# Shaping a Minibinder Against a Haloarcula STAS/SEC14 Domain Protein

The starting design was a 77-residue minibinder that laid its first and third helices against a STAS/SEC14 domain-containing protein from an unclassified Haloarcula. All structures and binding effects described here were computed, and would need confirming by experiment.

Target sequence: MSATESVQNWDVRIEDNTVVVELPENIKFDQQTGEKINQQFFVATGQTHVESVLTLLRVEEPLSSGLFEEVKRGANKAAVDGATRWAIYFQEKIKGMAFESNIEGLETKVFENEQRARDWVY

Starting binder sequence: SSEDLEKYVELMKYVFEEVERRAKTMNEEERERLIEEKFRYLEEQGKKMGIAAEDVYFYLKAIKKNLEKFIEKLVEQ

Here is the predicted structure of the unmutated complex.
């Protein structure tokens, strides 16, 4: 028996006081997917012990305008919920800056090194 | 296309790094002139490469914000 599994491999989880959003290399990061991620993200940032956010943005495709509205919605919710720091790990600095520019109300930084991003928010 | 946008992102990276390097030895007026010149260049190149105007606008806005942050840190010592 042989079957190819189709797996949704993005993840939203809480590690200590940080909401971690992990977005894999081959994700189609369109508006619909962003909405689904936000549904889980909103629940996570609502937990009383959450103080920060870490996005592991491993996406190979460049970001486009269709995604940016969902990033804005996520950022507004996180800020209202009291998160104070949002680290973004991305391979390309310009793409990370583009993601970051939609995040207001909390301190944000873009990192080319995942461990440095983690160190900054923990 | 996705490939064209990726090339544009690479161009923006090159320009961003060039401004960072040159701004260290410039006064405020020189930095403002350099940034304005490079943004005009990037906007023109985006059009030539067929990048959607909304994407060009969004990326240039993000780069401008980040250059302003860099300049603020540069003058704070």
């Amino acid at each position: 028996m042989s079957a190819t599994e189709s797996v949704q491999n993005w993840d939203v989880r809480i590690e200590d006081n940080t909401v971690v959003v992990e977005l894999p290399e081959n994700i189609k990061f369109d508006q619909q997917t962003g909405e689904k991620i936000n549904q889980q993200f909103f629940v996570a940032t609502g937990q009383t012990h959450v103080e920060s956010v870490l996005t592991l943005l491993r996406v190979e495709e460049p970001l486009s305008s269709g995604l940016f509205e969902e990033v804005k919605r996520g950022a507004n919710k996180a800020a209202v919920d009291g998160a104070t720091r949002w680290a973004i790990y991305f391979q390309e600095k310009i793409k990370g800056m583009a993601f970051e520019s939609n995040i207001e109300g909390l301190e944000t930084k873009v990192f080319e090194n995942e461990q440095r991003a983690r160190d900054w928010v923990y | 296309s996705s490939e064209d946008l990726e090339k544009y992102v690479e161009l923006m990276k090159y320009v961003f790094e060039e401004v960072e390097r040159r701004a260290k030895t410039m006064n405020e007026e020189e930095r403002e002139r350099l940034i304005e010149e490079k943004f005009r260049y990037l906007e023109e190149q985006g059009k030539k490469m067929g990048i959607a105007a909304e994407d060009v606008y969004f990326y240039l806005k993000a780069i401008k914000k980040n250059l302003e942050k860099f300049i603020e840190k540069l003058v704070e010592q």

Binder residues Val9, Met12, Tyr59 and Ile63 gathered around the target's Ile94. Nearby, the binder's Phe16 and Asn66 met target Met97, and its Phe58 rested against target Phe68. Salt bridges joined binder Glu6, Glu20 and Lys69 to target Lys95, Lys93 and Glu100, respectively. Each new design was made from, and compared with, the best one so far, called the template.

## Helix 1 and the far end of helix 3

For the E6S design, predicted binding was on par with the template's. Serine gave up the salt bridge to target Lys95 and only grazed target Pro62, while binder Val9, Glu10 and Met12 also lost contacts. The bridge appeared dispensable, but the substitution was not kept.

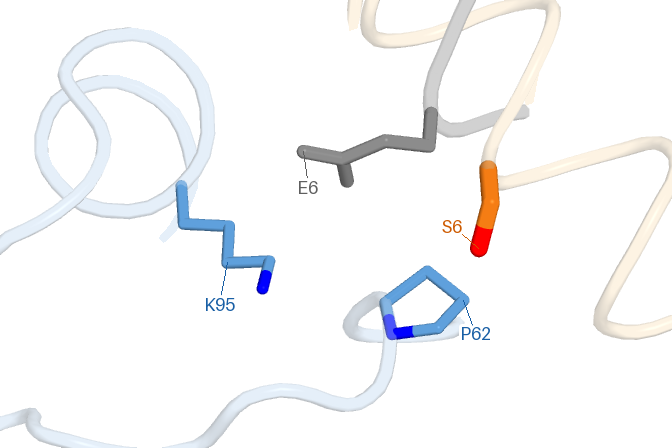
E6S near target Pro62 and Lys95, with the old side chain gray, the new one orange and target residues blue. These views use one predicted model apiece and draw its polar contacts as dashes; a bond that most other predictions lack is treated as absent in the text.

After M12Q, modelled binding moved sharply downward. Methionine had lain against target Ile94, whereas the glutamine design could not be placed reliably on the target. A polar amide was probably a poor fit for this hydrophobic spot.

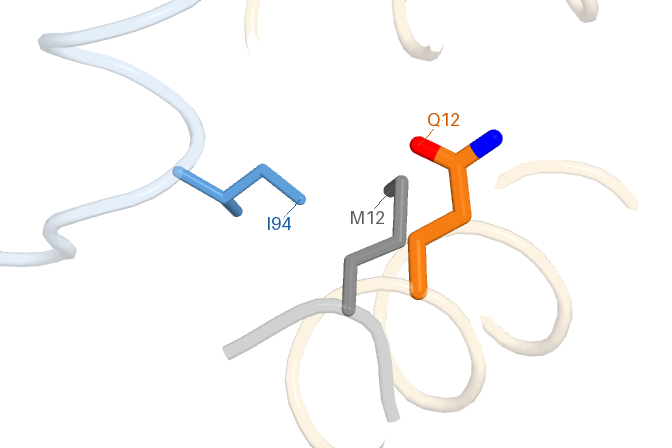
M12Q beside target Ile94.

Under K73I, predicted binding was impaired. Neither side chain at this helix 3 position touched the target steadily. Elsewhere, binder Ile63 gained contact with target Met97 and binder Val9 lost target Glu92, shifts that did not clearly explain the decline.

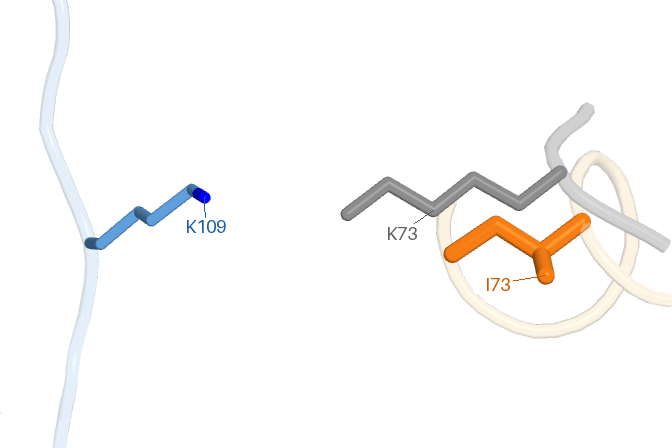
K73I, shown with target Lys109.

## The face formed by helices 1 and 3

Together, K13R, I35A and F58Y amounted to a large predicted loss for binding, leaving no dependable model of the complex. In the template, Lys13 had skimmed target Glu92 and Ile94, and Phe58 had met target Phe68. Binder Ile35, in helix 2, had no steady target contact, so trimming it may have loosened the binder's own fold, though this design could not separate the causes.

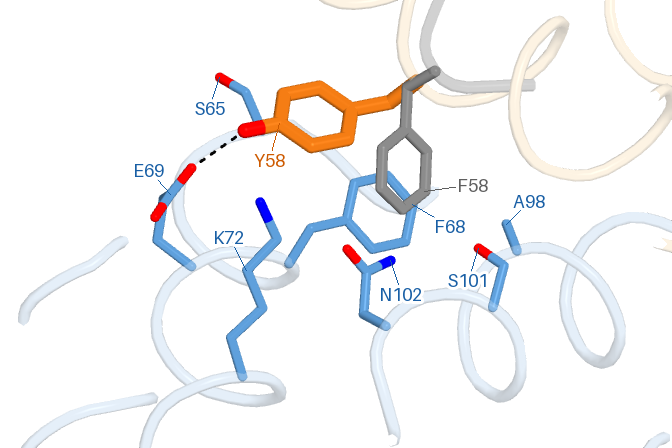
F58Y among target residues including Phe68, Glu69 and Lys72.

The design carrying E10D, A62K, N66H and K69R was predicted to bind far less tightly than the template, and its position on the target was uncertain. The original residues had faced target Glu92, Ala98, Met97 and Glu100, respectively. One plausible cause was forcing a long, charged lysine into the space where binder Ala62 had met target Ala98.

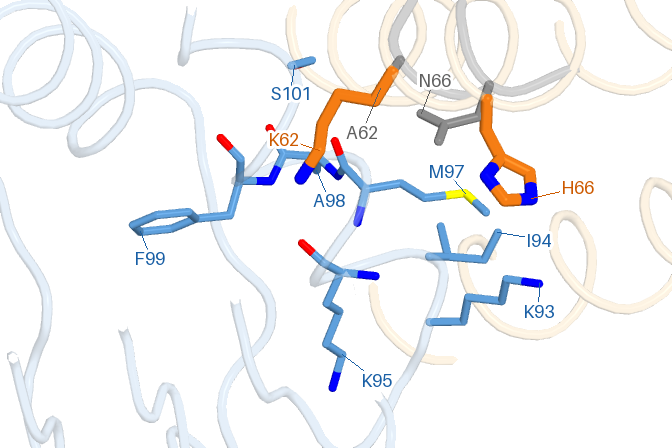
A62K and N66H laid onto the template's pose, near target Met97 and Ala98.

In the model, E6D, F58K, Y59H and A62L made the design bind much worse, with no credible placement. Binder Tyr59 had hydrogen-bonded to the backbone of target Leu63 while covering target Ile94 and Ala98, a reach that histidine probably lacked. Losing the ring against target Phe68, crowding target Ala98 with leucine or shortening the partner of target Lys95 could also have contributed.

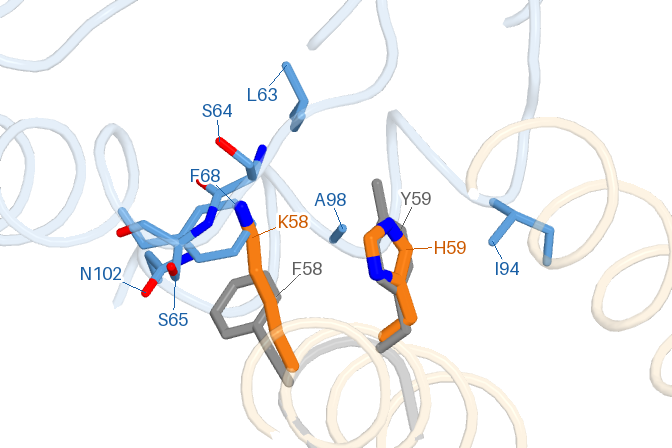
Y59H and F58K laid onto the template's pose, near target Leu63, Phe68 and Ile94.

For the V9G, E54S and Y59M design, expected binding was far weaker than the template's, and no reliable complex emerged. Glycine, which tends to destabilize helices, removed a side chain that had touched target Glu92 and Ile94. Serine shortened the residue facing target Ser65, and methionine could not donate tyrosine's hydrogen bond to target Leu63.

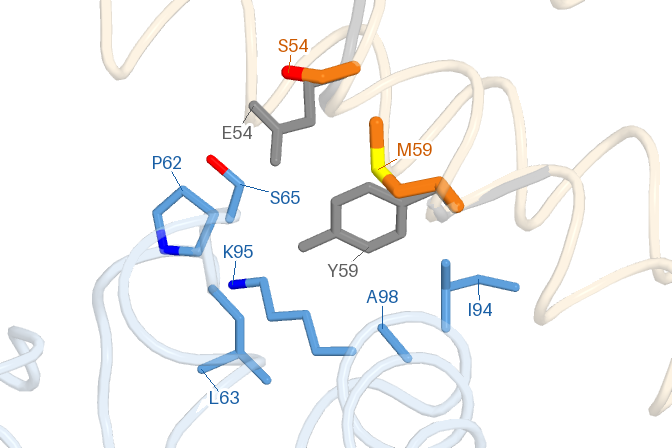
Y59M and E54S laid onto the template's pose, near target Leu63, Ser65 and Ile94.

After F16W, K65Y and K73D, computed binding fell steeply and the binder's placement became unclear. Tryptophan may have been too bulky where binder Phe16 had rested on target Lys93 and Met97. Binder Lys65 had only brushed target Ser101 and Ile103, but replacing binder Lys73 had already proved costly once, so the blame remained open.

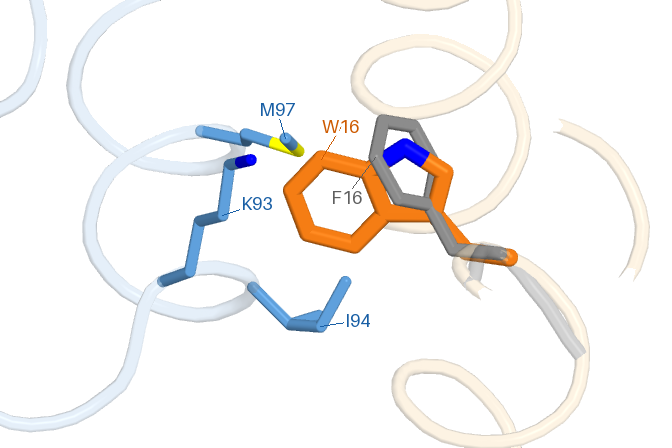
F16W laid onto the template's pose, beside target Lys93, Ile94 and Met97.

Under K13R, F16Y and F58Y, predicted binding was greatly improved, and this design became the template. Binder Arg13 formed a salt bridge with target Glu92 and lay against target Ile94, while binder Tyr16 kept the contacts with target Lys93 and Met97. Binder Tyr58 still met target Phe68, but also reached the target's Ser65 and Asn102 and hydrogen-bonded to its Glu69 and Lys72. A hydroxyl-tipped ring seemed well suited to this hydrophobic patch with a polar rim. The close approach of like charges between binder Glu10 and target Glu92 also disappeared.

K13R and F58Y had fared badly alongside I35A, which suggested that I35A had been harmful, although a decisive benefit from F16Y could not be excluded.

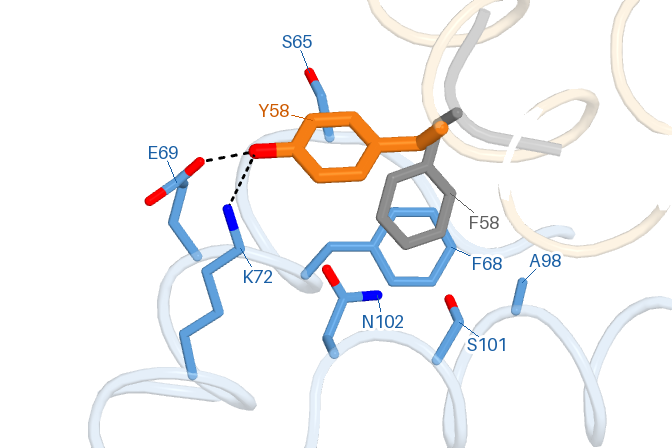
F58Y with target Ser65, Phe68, Glu69, Lys72 and Asn102.

The combination of E20Y, Y58N and K69Y was a heavy loss for predicted binding and gave no trustworthy complex. Binder Glu20 had by now made only glancing contact with target Lys93. Removing the ring against target Phe68 and the charge paired with target Glu100 therefore seemed the likelier causes.

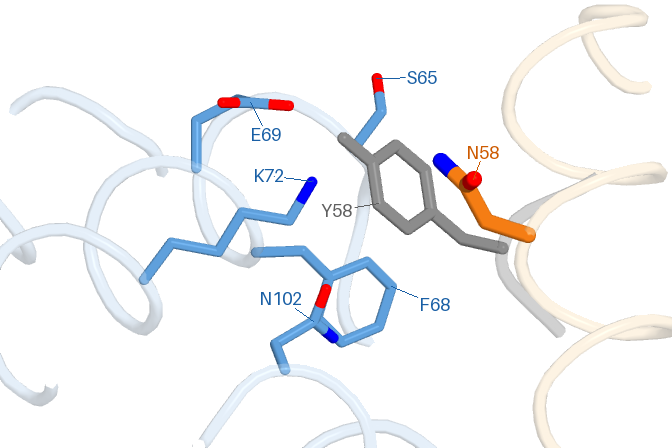
Y58N laid onto the template's pose, near target Phe68, Glu69 and Lys72.

With S2N, E20W and Y59R, the modelled complex held far less tightly than the template's and had no well-defined arrangement. Binder Ser2 and Glu20 had been marginal contacts, whereas binder Tyr59 had nestled among target Leu63, Phe68, Ile94 and Ala98. Burying arginine's charge there was probably expensive.

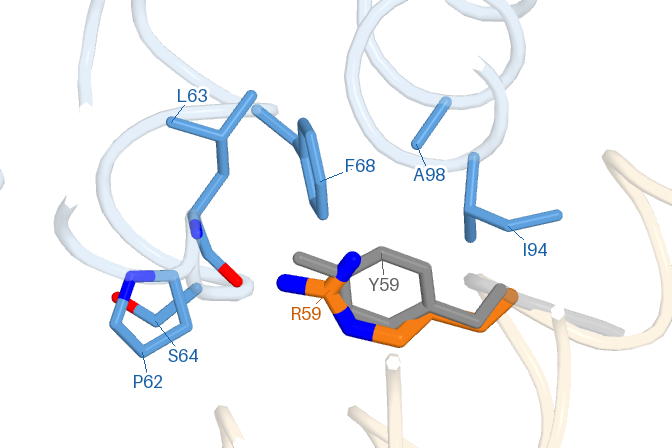
Y59R laid onto the template's pose, among target Leu63, Phe68, Ile94 and Ala98.

## The edges near target Glu100 and Pro62

On its own, K69R made the design bind better in the model, and it joined the template. Both lysine and arginine formed a salt bridge with target Glu100. Arginine's broad guanidinium group may have paired more favorably with the carboxylate. The earlier loss involving K69R thus probably arose from the accompanying substitutions.

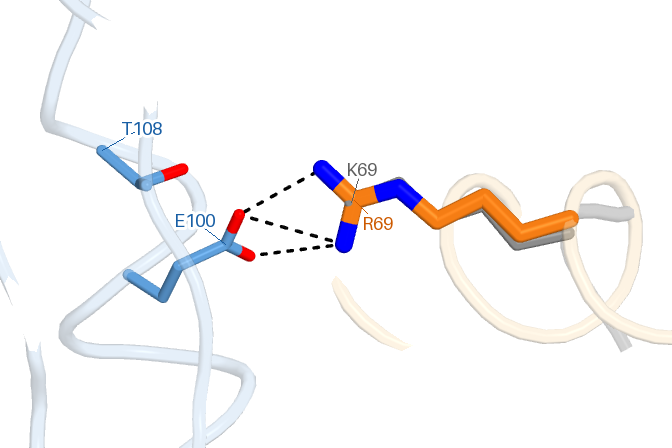
K69R with target Glu100 and Thr108.

For the S2N design, expected binding was about level with the template's. Serine had grazed target Glu61 and Pro62, and asparagine settled more firmly on that proline. This contact at the tip of helix 1 apparently added little, and the template stayed unchanged.

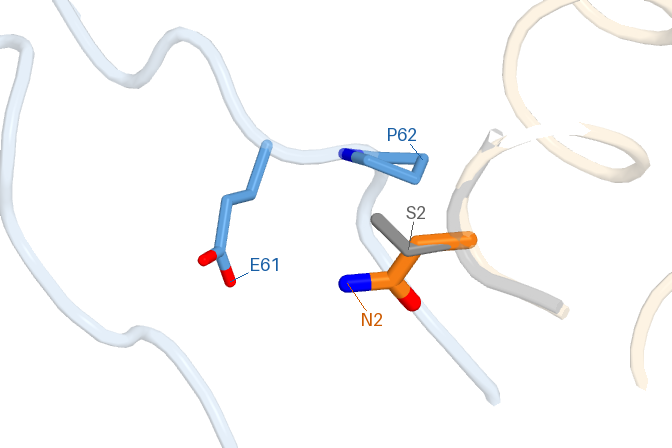
S2N beside target Glu61 and Pro62.

## The surfaces around target Ile94 and Ser65

After V9H, modelled binding moved far downward. Valine had touched target Ile94 and Lys95. Histidine kept the lysine contact and gained a hydrogen bond to target Glu92, but lost the isoleucine. The new polar bond seemingly could not repay the lost hydrophobic packing.

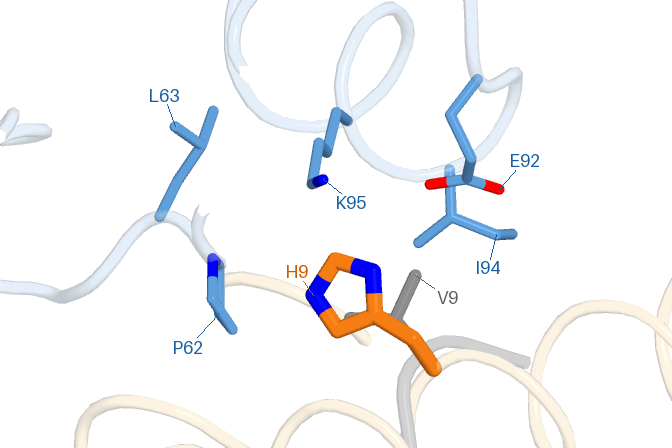
V9H near target Glu92, Ile94 and Lys95.

Under S2I, E6D, R13E and Y58K, predicted binding was impaired. Binder Ile2 remained peripheral, and binder Asp6 kept the bridge to target Lys95. However, both Asp6 and the new Glu13 put negative charge near target Glu92, formerly arginine's partner. Binder Lys58 still touched target Phe68 and bridged to target Glu69, but sat close to the target's positive Lys72. Repulsion at either site plausibly contributed.

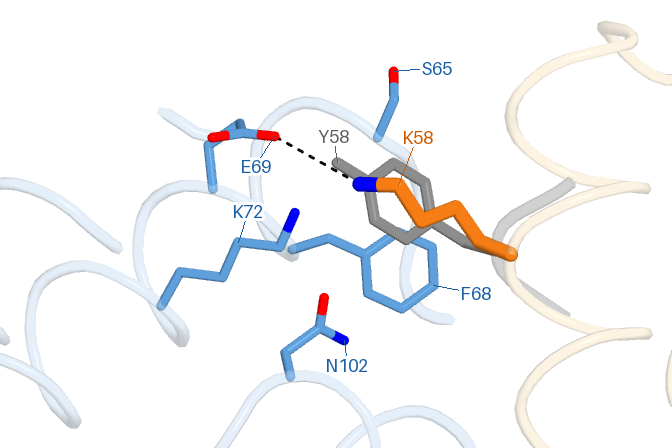
Y58K near target Phe68, Glu69 and Lys72.

Taken together, S2N, E6S, V9I and E54L were a predicted gain for binding, and all were kept. Binder Ile9 held on to target Ile94 and traded target Lys95 for Pro62, which binder Asn2 also touched. Binder Leu54 lay against target Ser65 without glutamate's hydrogen bond, and binder Ser6 surrendered the bridge to target Lys95. Since S2N and E6S had each been neutral on earlier templates, the added hydrophobic surface at positions 9 and 54 was the likelier source of the gain, though neither substitution was tested alone.

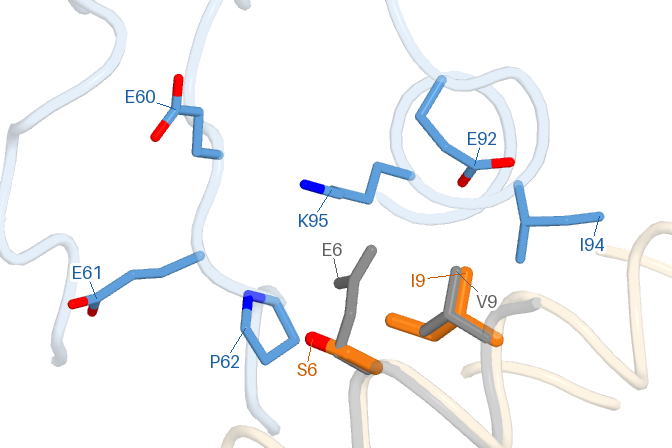
V9I and E6S near target Pro62, Ile94 and Lys95.

## The interface as a whole

That design was the best overall, with far better predicted binding than the start. It carried S2N, E6S, V9I, K13R, F16Y, E54L, F58Y and K69R.

Final binder sequence: SNEDLSKYIELMRYVYEEVERRAKTMNEEERERLIEEKFRYLEEQGKKMGIAALDVYYYLKAIKKNLERFIEKLVEQ

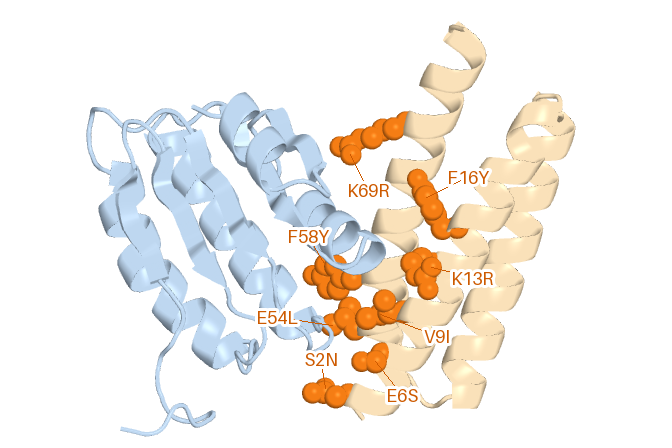
The final complex, with the target pale blue, the binder pale orange and side chains that differ from the start as orange spheres.

The predictions favored hydrophobic cover for the target's Ile94, Met97 and Ala98. On the binder, this meant a branched aliphatic residue at position 9, phenylalanine or tyrosine at 16, and retention of Met12, Ile63 and the small Ala62. They also favored tyrosines at binder positions 58 and 59, whose rings met target Phe68 while hydrogen bonds reached the target's Glu69, Lys72 and Leu63 backbone. Around this center, arginines at binder positions 13 and 69 complemented target Glu92 and Glu100, while binder positions 2 and 6 tolerated change.

The clearest things to avoid, according to the predictions, were polar replacements at binder positions 9 and 12 and isoleucine in place of Lys73. Designs with several substitutions argued, less directly, against replacing Tyr59, removing the ring at 58, enlarging Ala62, trimming Ile35 or bringing acidic side chains close to the target's Glu92.